The target is the divalent-cation tolerance protein CutA from Hyphomicrobiales.

Target sequence: MQQNDKPVFIYSTFPSKESAEGAGGRLVDQGLAACVNILPGMTSIYIWEGKRHQDSEVVMIVKTTAGLADRVIAEARRMHPYDNPALVVLPLAGGSAPFLDWIRQQTREPQTP

Starting antibody Fv, with VH and VL each numbered sequentially: VH: QVQLVQSGSELKKPGASVKVSCKASGYTFTSHKMNWVRQAPGQGLEWMGWIDTVTGEPTYAQGFTGRFVFSLDTSVSTAYLQISSLKAEDTAVYYCARRTGMIGPSDLSRGGFGVWGQGTTVTVSS VL: DIQMTQSPSTLSASVGDRVTITCRASQSVDKGLAWYQQKPGKAPKLLIYKASTLQSGVPSRFSGSGSGTEFTLTISSLQPDDFATYYCQQYMNIPLTFGQGTKLEIK

Modelled complex:
Amino acid sequence: MQQNDKPVFIYSTFPSKESAEGAGGRLVDQGLAACVNILPGMTSIYIWEGKRHQDSEVVMIVKTTAGLADRVIAEARRMHPYDNPALVVLPLAGGSAPFLDWIRQQTREPQTP
Amino acid sequence: QVQLVQSGSELKKPGASVKVSCKASGYTFTSHKMNWVRQAPGQGLEWMGWIDTVTGEPTYAQGFTGRFVFSLDTSVSTAYLQISSLKAEDTAVYYCARRTGMIGPSDLSRGGFGVWGQGTTVTVSS
Amino acid sequence: DIQMTQSPSTLSASVGDRVTITCRASQSVDKGLAWYQQKPGKAPKLLIYKASTLQSGVPSRFSGSGSGTEFTLTISSLQPDDFATYYCQQYMNIPLTFGQGTKLEIK
Repeated sequence: MQQNDKPVFIYSTFPSKESAEGAGGRLVDQGLAACVNILPGMTSIYIWEGKRHQDSEVVMIVKTTAGLADRVIAEARRMHPYDNPALVVLPLAGGSAPFLDWIRQQTREPQTP
Repeated sequence: QVQLVQSGSELKKPGASVKVSCKASGYTFTSHKMNWVRQAPGQGLEWMGWIDTVTGEPTYAQGFTGRFVFSLDTSVSTAYLQISSLKAEDTAVYYCARRTGMIGPSDLSRGGFGVWGQGTTVTVSS
Repeated sequence: DIQMTQSPSTLSASVGDRVTITCRASQSVDKGLAWYQQKPGKAPKLLIYKASTLQSGVPSRFSGSGSGTEFTLTISSLQPDDFATYYCQQYMNIPLTFGQGTKLEIK
């Protein structure tokens, strides 16, 4: 297995299910992701301008390969409603071989328009 | 002091091109996407799209995917809007704008456009 | 695309009046809604973001409320400086979209 071919997840957060579906759908359509999981119901707690905030958000998990991760991040940033969104590569310690093989088979470099 | 300063107004003929600049100061240029907003005479505000200042990748709203090009020169903290093959209907004020907010730990700007350029009037007439 | 519909299109009022402008989104935008004030020849000025959070430096007579699809901007006691055009905007989903505007005129 080539290092660029290793499956990875990419963790991101979105302000809405609709924005996550838009970004995730494009990533899958372009072959940059084998699939995405979109998990609503996440609560975000943070400090902004000296005040505590609490927001409802959505988690998106992208299933792709290490060699495509930078392209996934760039494309997701382009579509993301936030200016500097969370987009973090999660290495996998292992997994079911048929599922990991499927991720590799479903992903490819994006086609030029 | 966070500022966006745009280039001066332009008078153009149909078929010409124009390039509007938006120079940012007082913050890290790559911390925010740069938005472009059009306002035709007597009309409301229309989001044209943004450019990701980290990657240089633009996103255009529908209707702005042809003759409108966003670009950057990060060495001078400047975003550009180029309009080619100008038409009379391109007559408008063009604004650059940035969201309120700063780099947060995992979540970023949650605000509307808190910083605006002064606007650049492009007039297209014979 | 999320359509933002403001009402009324034009509002006439007197100094000291309480005024309310409404904004409806075609789909939920949760609290991702901003209000802007624009005077002729000037760039828009952010008044309120996150539906109800007052931008720094904005007078307290301005307030916002709502979430989901229905939002209001309220000016509790209208001042001469408040005669302007007001826009709502959702900023949570691309494309970002503005309402058509509400012109607030002196009666």

All structures, and all judgments of whether binding rises, falls or holds steady, are computed rather than measured.

The first mutant is VH P58->E, in CDR-H2, where the proline only grazes CutA R78. Predicted binding is diminished, and the starting design remains the parent. The mutant cannot be placed reliably on the target, so its contacts are unknown. Proline restricts the backbone, and a flexible glutamate may support this loop less well.

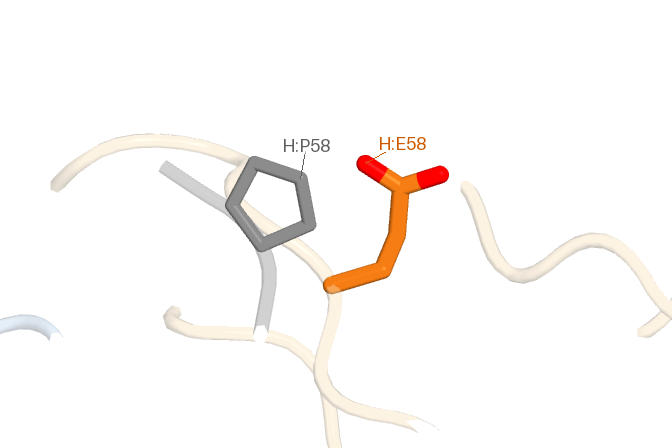
VH P58->E, with the old side chain in gray and the new in orange; target residues, blue in these close-ups, are too distant to appear here. The close-ups each come from a single predicted structure, whose polar contacts are dashed; some don't hold up in repeat predictions, and the text doesn't count them.

VL I94->S alters a CDR-L3 residue that rests against CutA M79. In this mutant, binding is predicted to be about as strong as in the parent, which is retained. Serine makes no lasting contact with the target, suggesting that the hydrophobic contact with the methionine contributes little.

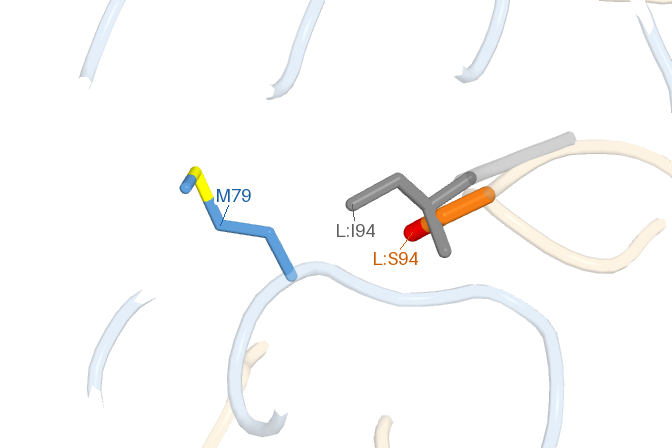
VL I94->S beside CutA M79.

Next comes VH V54->E + R99->L + L108->T. VH V54, in CDR-H2, lies against CutA R77. In CDR-H3, VH R99 hydrogen-bonds to the backbone of CutA P81 and packs against CutA D83, while VH L108 has no persistent contact. Predicted binding suffers badly, and the mutant is discarded. No dependable complex emerges. Leucine cannot donate the arginine's hydrogen bond, which is a plausible cause, although the three mutations cannot be separated.

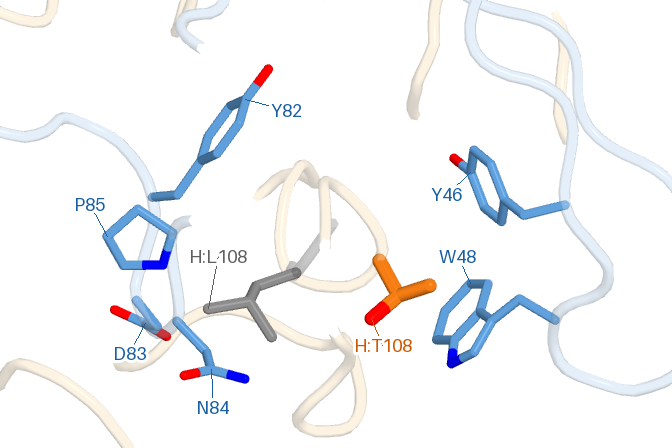
VH L108->T with CutA Y46, W48 and Y82 to P85.

VH R99->M + I103->S + R110->Y lies wholly within CDR-H3. VH R99 engages CutA P81 and D83, and VH I103 has no regular partner. VH R110 packs against CutA Y46 and Y82, hydrogen-bonds to the latter, and forms salt bridges with CutA D55 and E57. On this prediction, the mutations would weaken binding, so the parent stays.

VH M99 now only skims CutA P81 and D83, and VH S103 brushes CutA W48. VH Y110 lies against CutA P15 and Y82 without the salt bridges, and VL K50 loses its hydrogen bond to CutA H53. Minor gains elsewhere do not compensate. The loss of a hydrogen-bond donor at VH 99 is again a suspect.

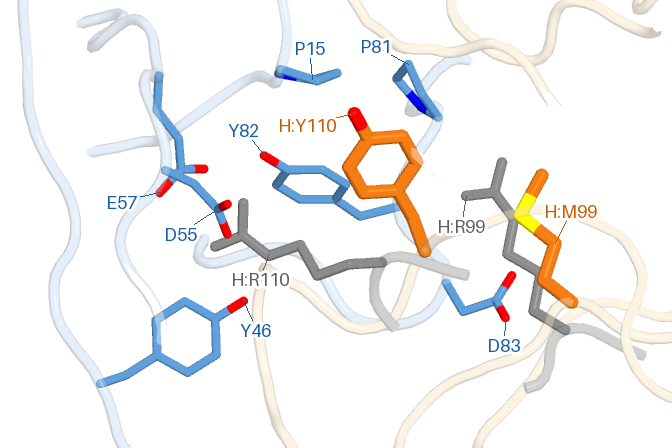
VH R110->Y and R99->M among CutA P15, Y46, D55, E57 and P81 to D83.

VH H32->D + VL Y49->I changes a CDR-H1 histidine that packs against CutA D83 and a framework tyrosine that lightly touches CutA W48 and E49. The computed effect on binding is unfavorable, and neither mutation is kept. The mutant's position on the target is uncertain. An aspartate next to CutA D83 could be repelled, though the VL mutation may also contribute.

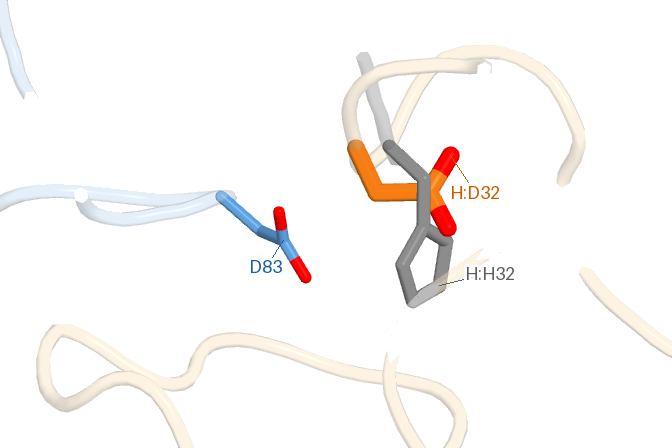
VH H32->D next to CutA D83.

Here VH V54->G + VL M92->Y + VL I94->F is examined. The original residues pack against CutA R77, P15 and M79, respectively. Binding is predicted to be diminished, and the parent stands. With no trustworthy model of the complex, the cause is open: glycine removes a packing side chain, while two new aromatic rings might crowd CDR-L3.

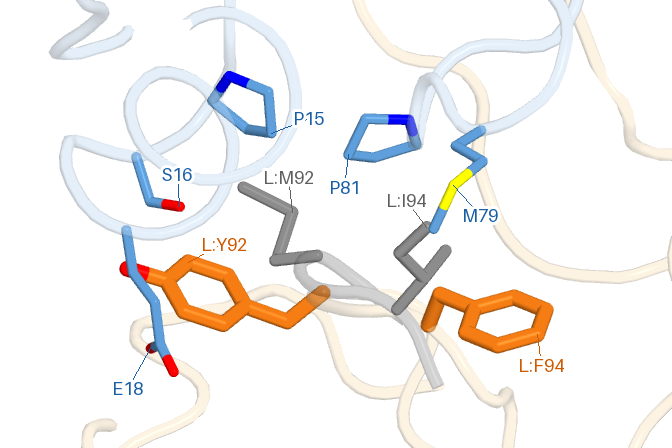
VL M92->Y and I94->F near CutA P15, S16, E18, M79 and P81.

VH K33->R + VH D52->Y + VL Y91->H involves the end of a target helix and the loop that follows it. VH K33, in CDR-H1, hydrogen-bonds to the backbone of CutA R77, H80 and Y82 and packs against CutA D83. VH D52, in CDR-H2, forms a salt bridge with CutA R77, and VL Y91 just reaches CutA P81. In this mutant, predicted binding is weaker than in the parent, and it is set aside.

No reliable pose is obtained. Lysine's compact ammonium group may fit the cluster of backbone carbonyls better than arginine's broad, flat group, and tyrosine cannot replace the aspartate's charge. Either could account for the result.

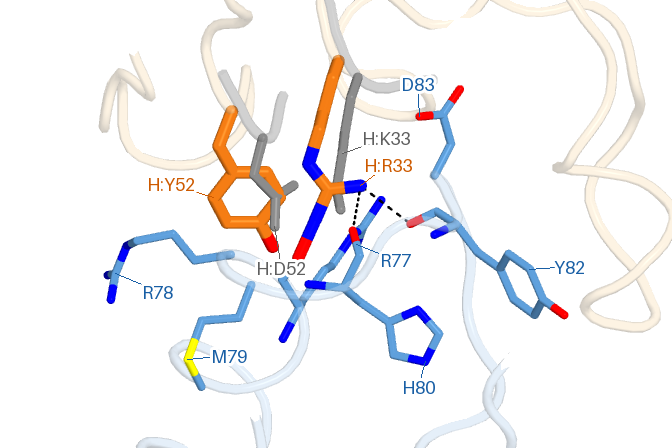
VH K33->R and D52->Y with CutA R77 to H80, Y82 and D83.

VH H32->Q changes only the histidine that lies against CutA D83. Predicted binding suffers, so the histidine stays. The binding mode is again unresolved. Because even a neutral replacement does harm, charge repulsion need not explain the earlier aspartate result. The ring itself probably matters, for packing or for the shape of CDR-H1.

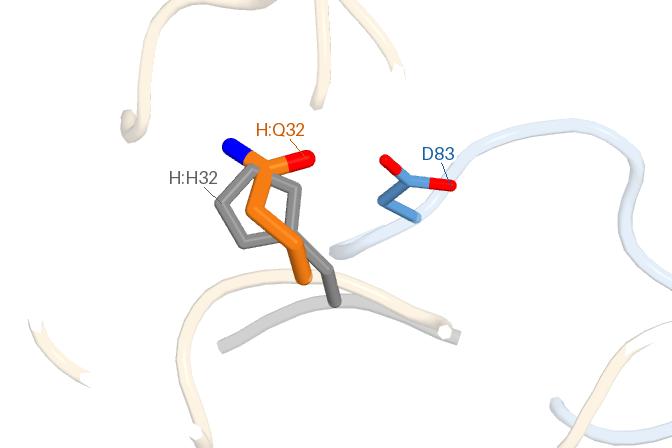
VH H32->Q beside CutA D83.

In VH D107->S + VH R110->W + VL Y49->E, the CDR-H3 aspartate starts out hydrogen-bonded to CutA T13 and S44, but close to the like charge of CutA E57. VH R110 contacts CutA Y46, D55, E57 and Y82, and VL Y49 grazes CutA W48 and E49. On this prediction, the mutations would make little difference, and the parent is kept.

VH S107 hydrogen-bonds to CutA D55, VH W110 packs against CutA P15 and Y82, and VL E49 has no stable contact. VH R99 gains a salt bridge with CutA D83, and CDR-H3 adds hydrogen bonds, while VH W50, VL K50 and VL N93 lose some. The gains and losses may cancel; the salt bridges of VH R110 appear replaceable.

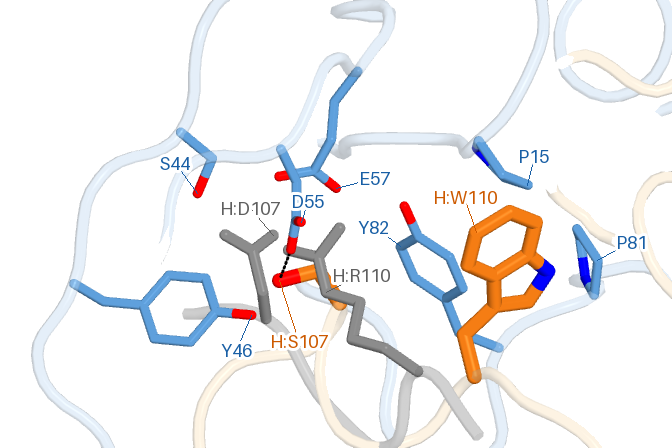
VH D107->S and R110->W among CutA P15, S44, Y46, D55, E57, P81 and Y82.

VH V54->E + R99->L + G101->R alters the valine against CutA R77, the arginine bonded to CutA P81, and a CDR-H3 glycine at the fringe of CutA W48. The computed effect is strongly unfavorable, and the mutant is dropped. It yields no credible complex. Both severe losses so far share VH V54->E + R99->L, which implicates that pair without distinguishing its members.

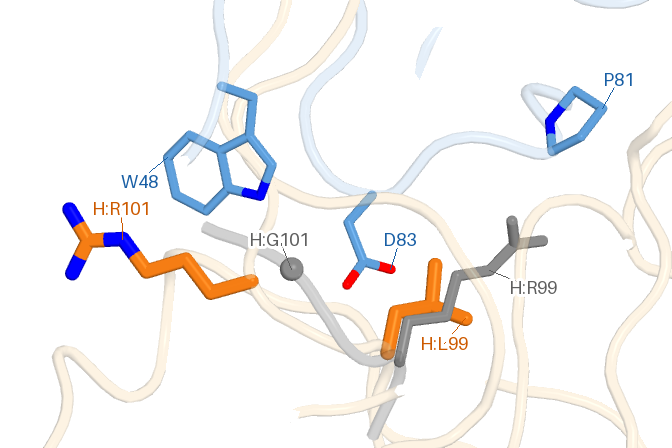
VH R99->L and G101->R near CutA W48, P81 and D83.

Here VH R110->H is examined alone, replacing the arginine that packs against CutA Y46 and Y82 and pairs with CutA D55 and E57. Predicted binding is enhanced, and this mutant becomes the parent.

The histidine packs against CutA W48, taking over from VH M102. VH S106 now rests on CutA Y46, and VH D107 is no longer close to CutA E57, although VL K50 loses its hydrogen bond to CutA H53. The shorter side chain may let CDR-H3 settle differently and ease a repulsion. Exposed salt bridges often yield little net energy, since their charges must give up water to form them.

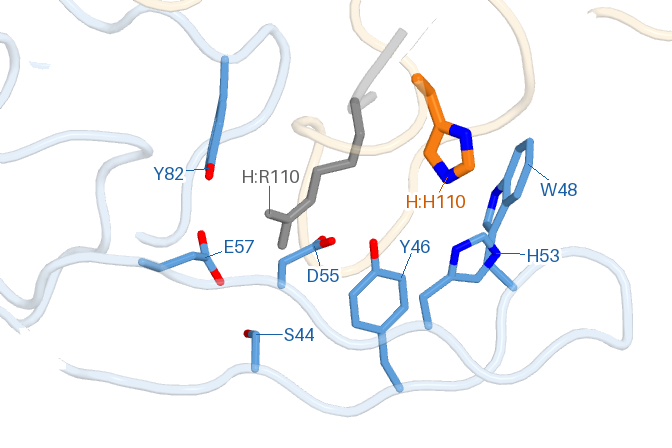
VH R110->H with CutA S44, Y46, W48, H53, D55, E57 and Y82.

VH E57->G + VH R99->K + VL M92->L spans three loops. In the new parent, VH E57 packs against CutA R78, and VL M92 against CutA P15. VH R99 bonds to the backbone of CutA P81 and forms a salt bridge with CutA D83. In this mutant, predicted binding is stronger than in the parent, and all three mutations are carried forward.

VH K99 gives up the salt bridge but keeps the backbone hydrogen bond, which leucine and methionine cannot make. VL L92 packs against both CutA P15 and S16. VH G57 scarcely touches CutA R78, but the VH P58 backbone and VH T59 gain hydrogen bonds to it, perhaps because glycine leaves room. No single mutation can be credited.

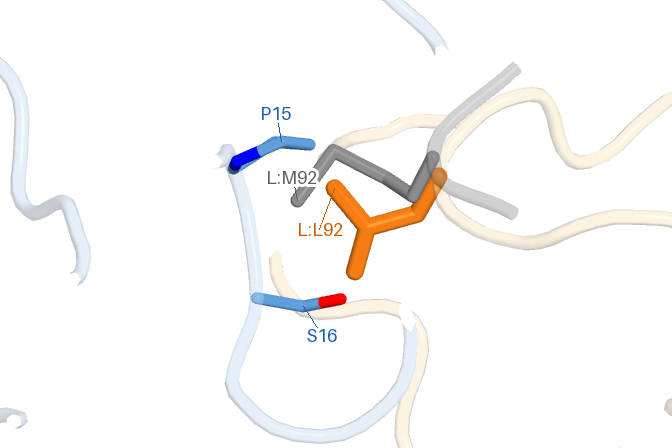
VL M92->L against CutA P15 and S16.

In VH S31->T + VH S106->D + VL I94->Y, the first serine grazes CutA D83, the second packs against CutA Y46, and the isoleucine meets CutA M79. Predicted binding is essentially unaffected, and the parent is unchanged.

VH T31 remains peripheral, and VL Y94 finds no steady partner. VH D106 packs against CutA Y82 and hydrogen-bonds to the backbone of CutA D83 and N84, but VH D107 now lies near CutA D55. That repulsion may offset the new bonds.

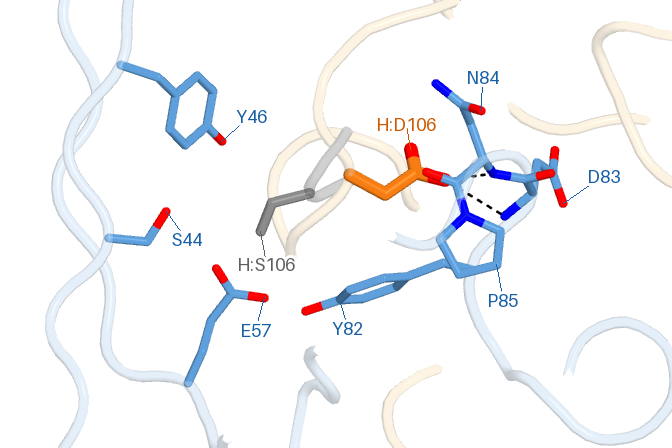
VH S106->D among CutA S44, Y46, E57 and Y82 to P85.

VH H110->R + F113->M restores arginine where histidine packs against CutA W48, and changes a CDR-H3 phenylalanine with no regular target contact. On this prediction, binding would be about the same, so the parent stays.

The arginine packs against CutA D55 without recovering its salt bridges, VH M113 stays out of contact, and VH D107 shifts from CutA Y82 to Y46. The advantage of histidine may depend on the surrounding sequence, or the second mutation may mask it.

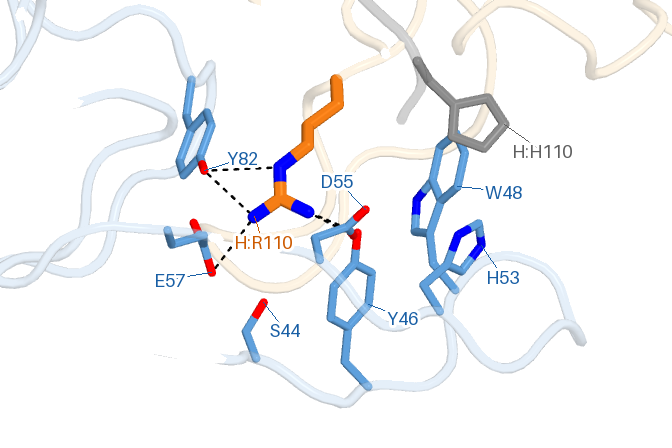
VH H110->R with CutA S44, Y46, W48, H53, D55, E57 and Y82.

VH V54->W + T59->Y changes two CDR-H2 residues facing the target helix. The valine packs against CutA R77, and the threonine hydrogen-bonds to the backbone and side chain of CutA R78. The computed effect is favorable, and this mutant becomes the parent.

VH W54 still packs against CutA R77, whereas VH Y59 loses the hydrogen bonds and only brushes CutA R78. A broad indole ring suits arginine, offering both surface and a possible cation–π interaction. This may explain the gain, but neither mutation is tested alone.

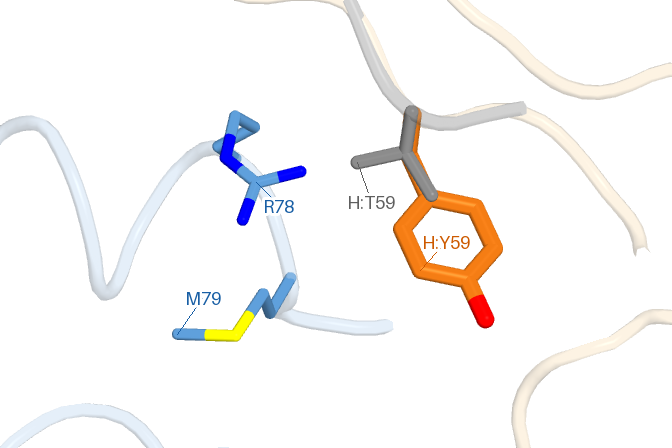
VH T59->Y near CutA R78 and M79.

VH K33->Y + I103->A replaces the lysine bonded to the backbone of CutA R77, H80 and Y82, and an isoleucine that now packs against CutA N84. Binding is predicted to be greatly diminished, and the parent is retained.

VH Y33 keeps the bond to CutA R77 and contacts CutA D83, but loses the bonds to CutA H80 and Y82. VH A103 falls out of contact. VH H32 no longer packs against CutA D83, and VH M102 loses a backbone bond to CutA W48, although VH K99 gains a salt bridge with CutA D83. A single hydroxyl probably cannot replace lysine among the carbonyls, though the lost isoleucine may share the blame.

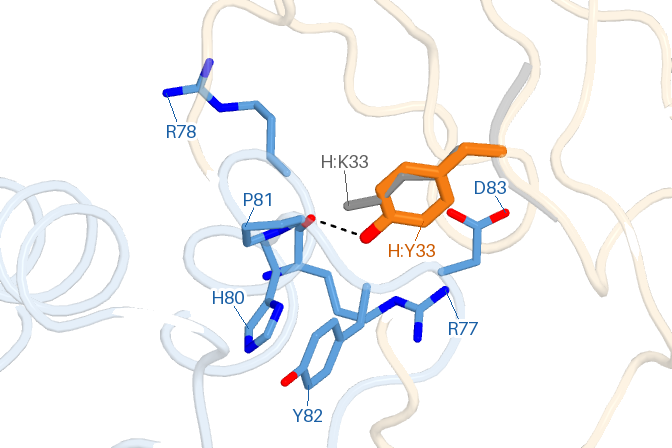
VH K33->Y with CutA R77, R78 and H80 to D83.

The best design carries VH V54->W + E57->G + T59->Y + R99->K + R110->H and VL M92->L. Its modelled interface is well defined, and it is predicted to bind far better than the starting design.

Its sequence is: VH: QVQLVQSGSELKKPGASVKVSCKASGYTFTSHKMNWVRQAPGQGLEWMGWIDTWTGGPYYAQGFTGRFVFSLDTSVSTAYLQISSLKAEDTAVYYCARKTGMIGPSDLSHGGFGVWGQGTTVTVSS VL: DIQMTQSPSTLSASVGDRVTITCRASQSVDKGLAWYQQKPGKAPKLLIYKASTLQSGVPSRFSGSGSGTEFTLTISSLQPDDFATYYCQQYLNIPLTFGQGTKLEIK

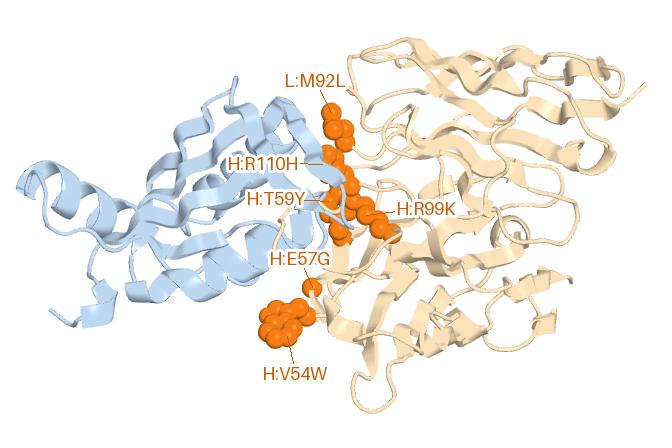
The final complex, with CutA in pale blue, the Fv in pale orange and the mutated side chains as orange spheres.

The predictions favor a binder that grips CutA from R77 to D83, largely through the backbone. They favor lysine at VH 33, a positively charged hydrogen-bond donor at VH 99 and histidine at VH 32. Around CutA R77, the best design pairs aspartate at VH 52 with tryptophan at VH 54, while VH W50 covers CutA H80 and P81 and VH P58 bonds to CutA R78.

CDR-H3 packs against the aromatic CutA Y46, W48 and Y82. Histidine serves well at VH 110, where it hydrogen-bonds to CutA D55 and touches CutA Y82 in the final model, but arginine's salt bridges there appear unnecessary. VL K50 supplies a countercharge for CutA D55, and VL L92 and N93 meet the patch around CutA P15 and S16. VL 94 seems comparatively tolerant.

The predictions argue against glutamate at VH 58 and glutamine at VH 32. With less certainty, since the mutations come in groups, they also discourage replacing VH K33 or D52, placing a nonpolar side chain at VH 99, putting glycine or glutamate at VH 54, and bringing acidic residues close to the target's own.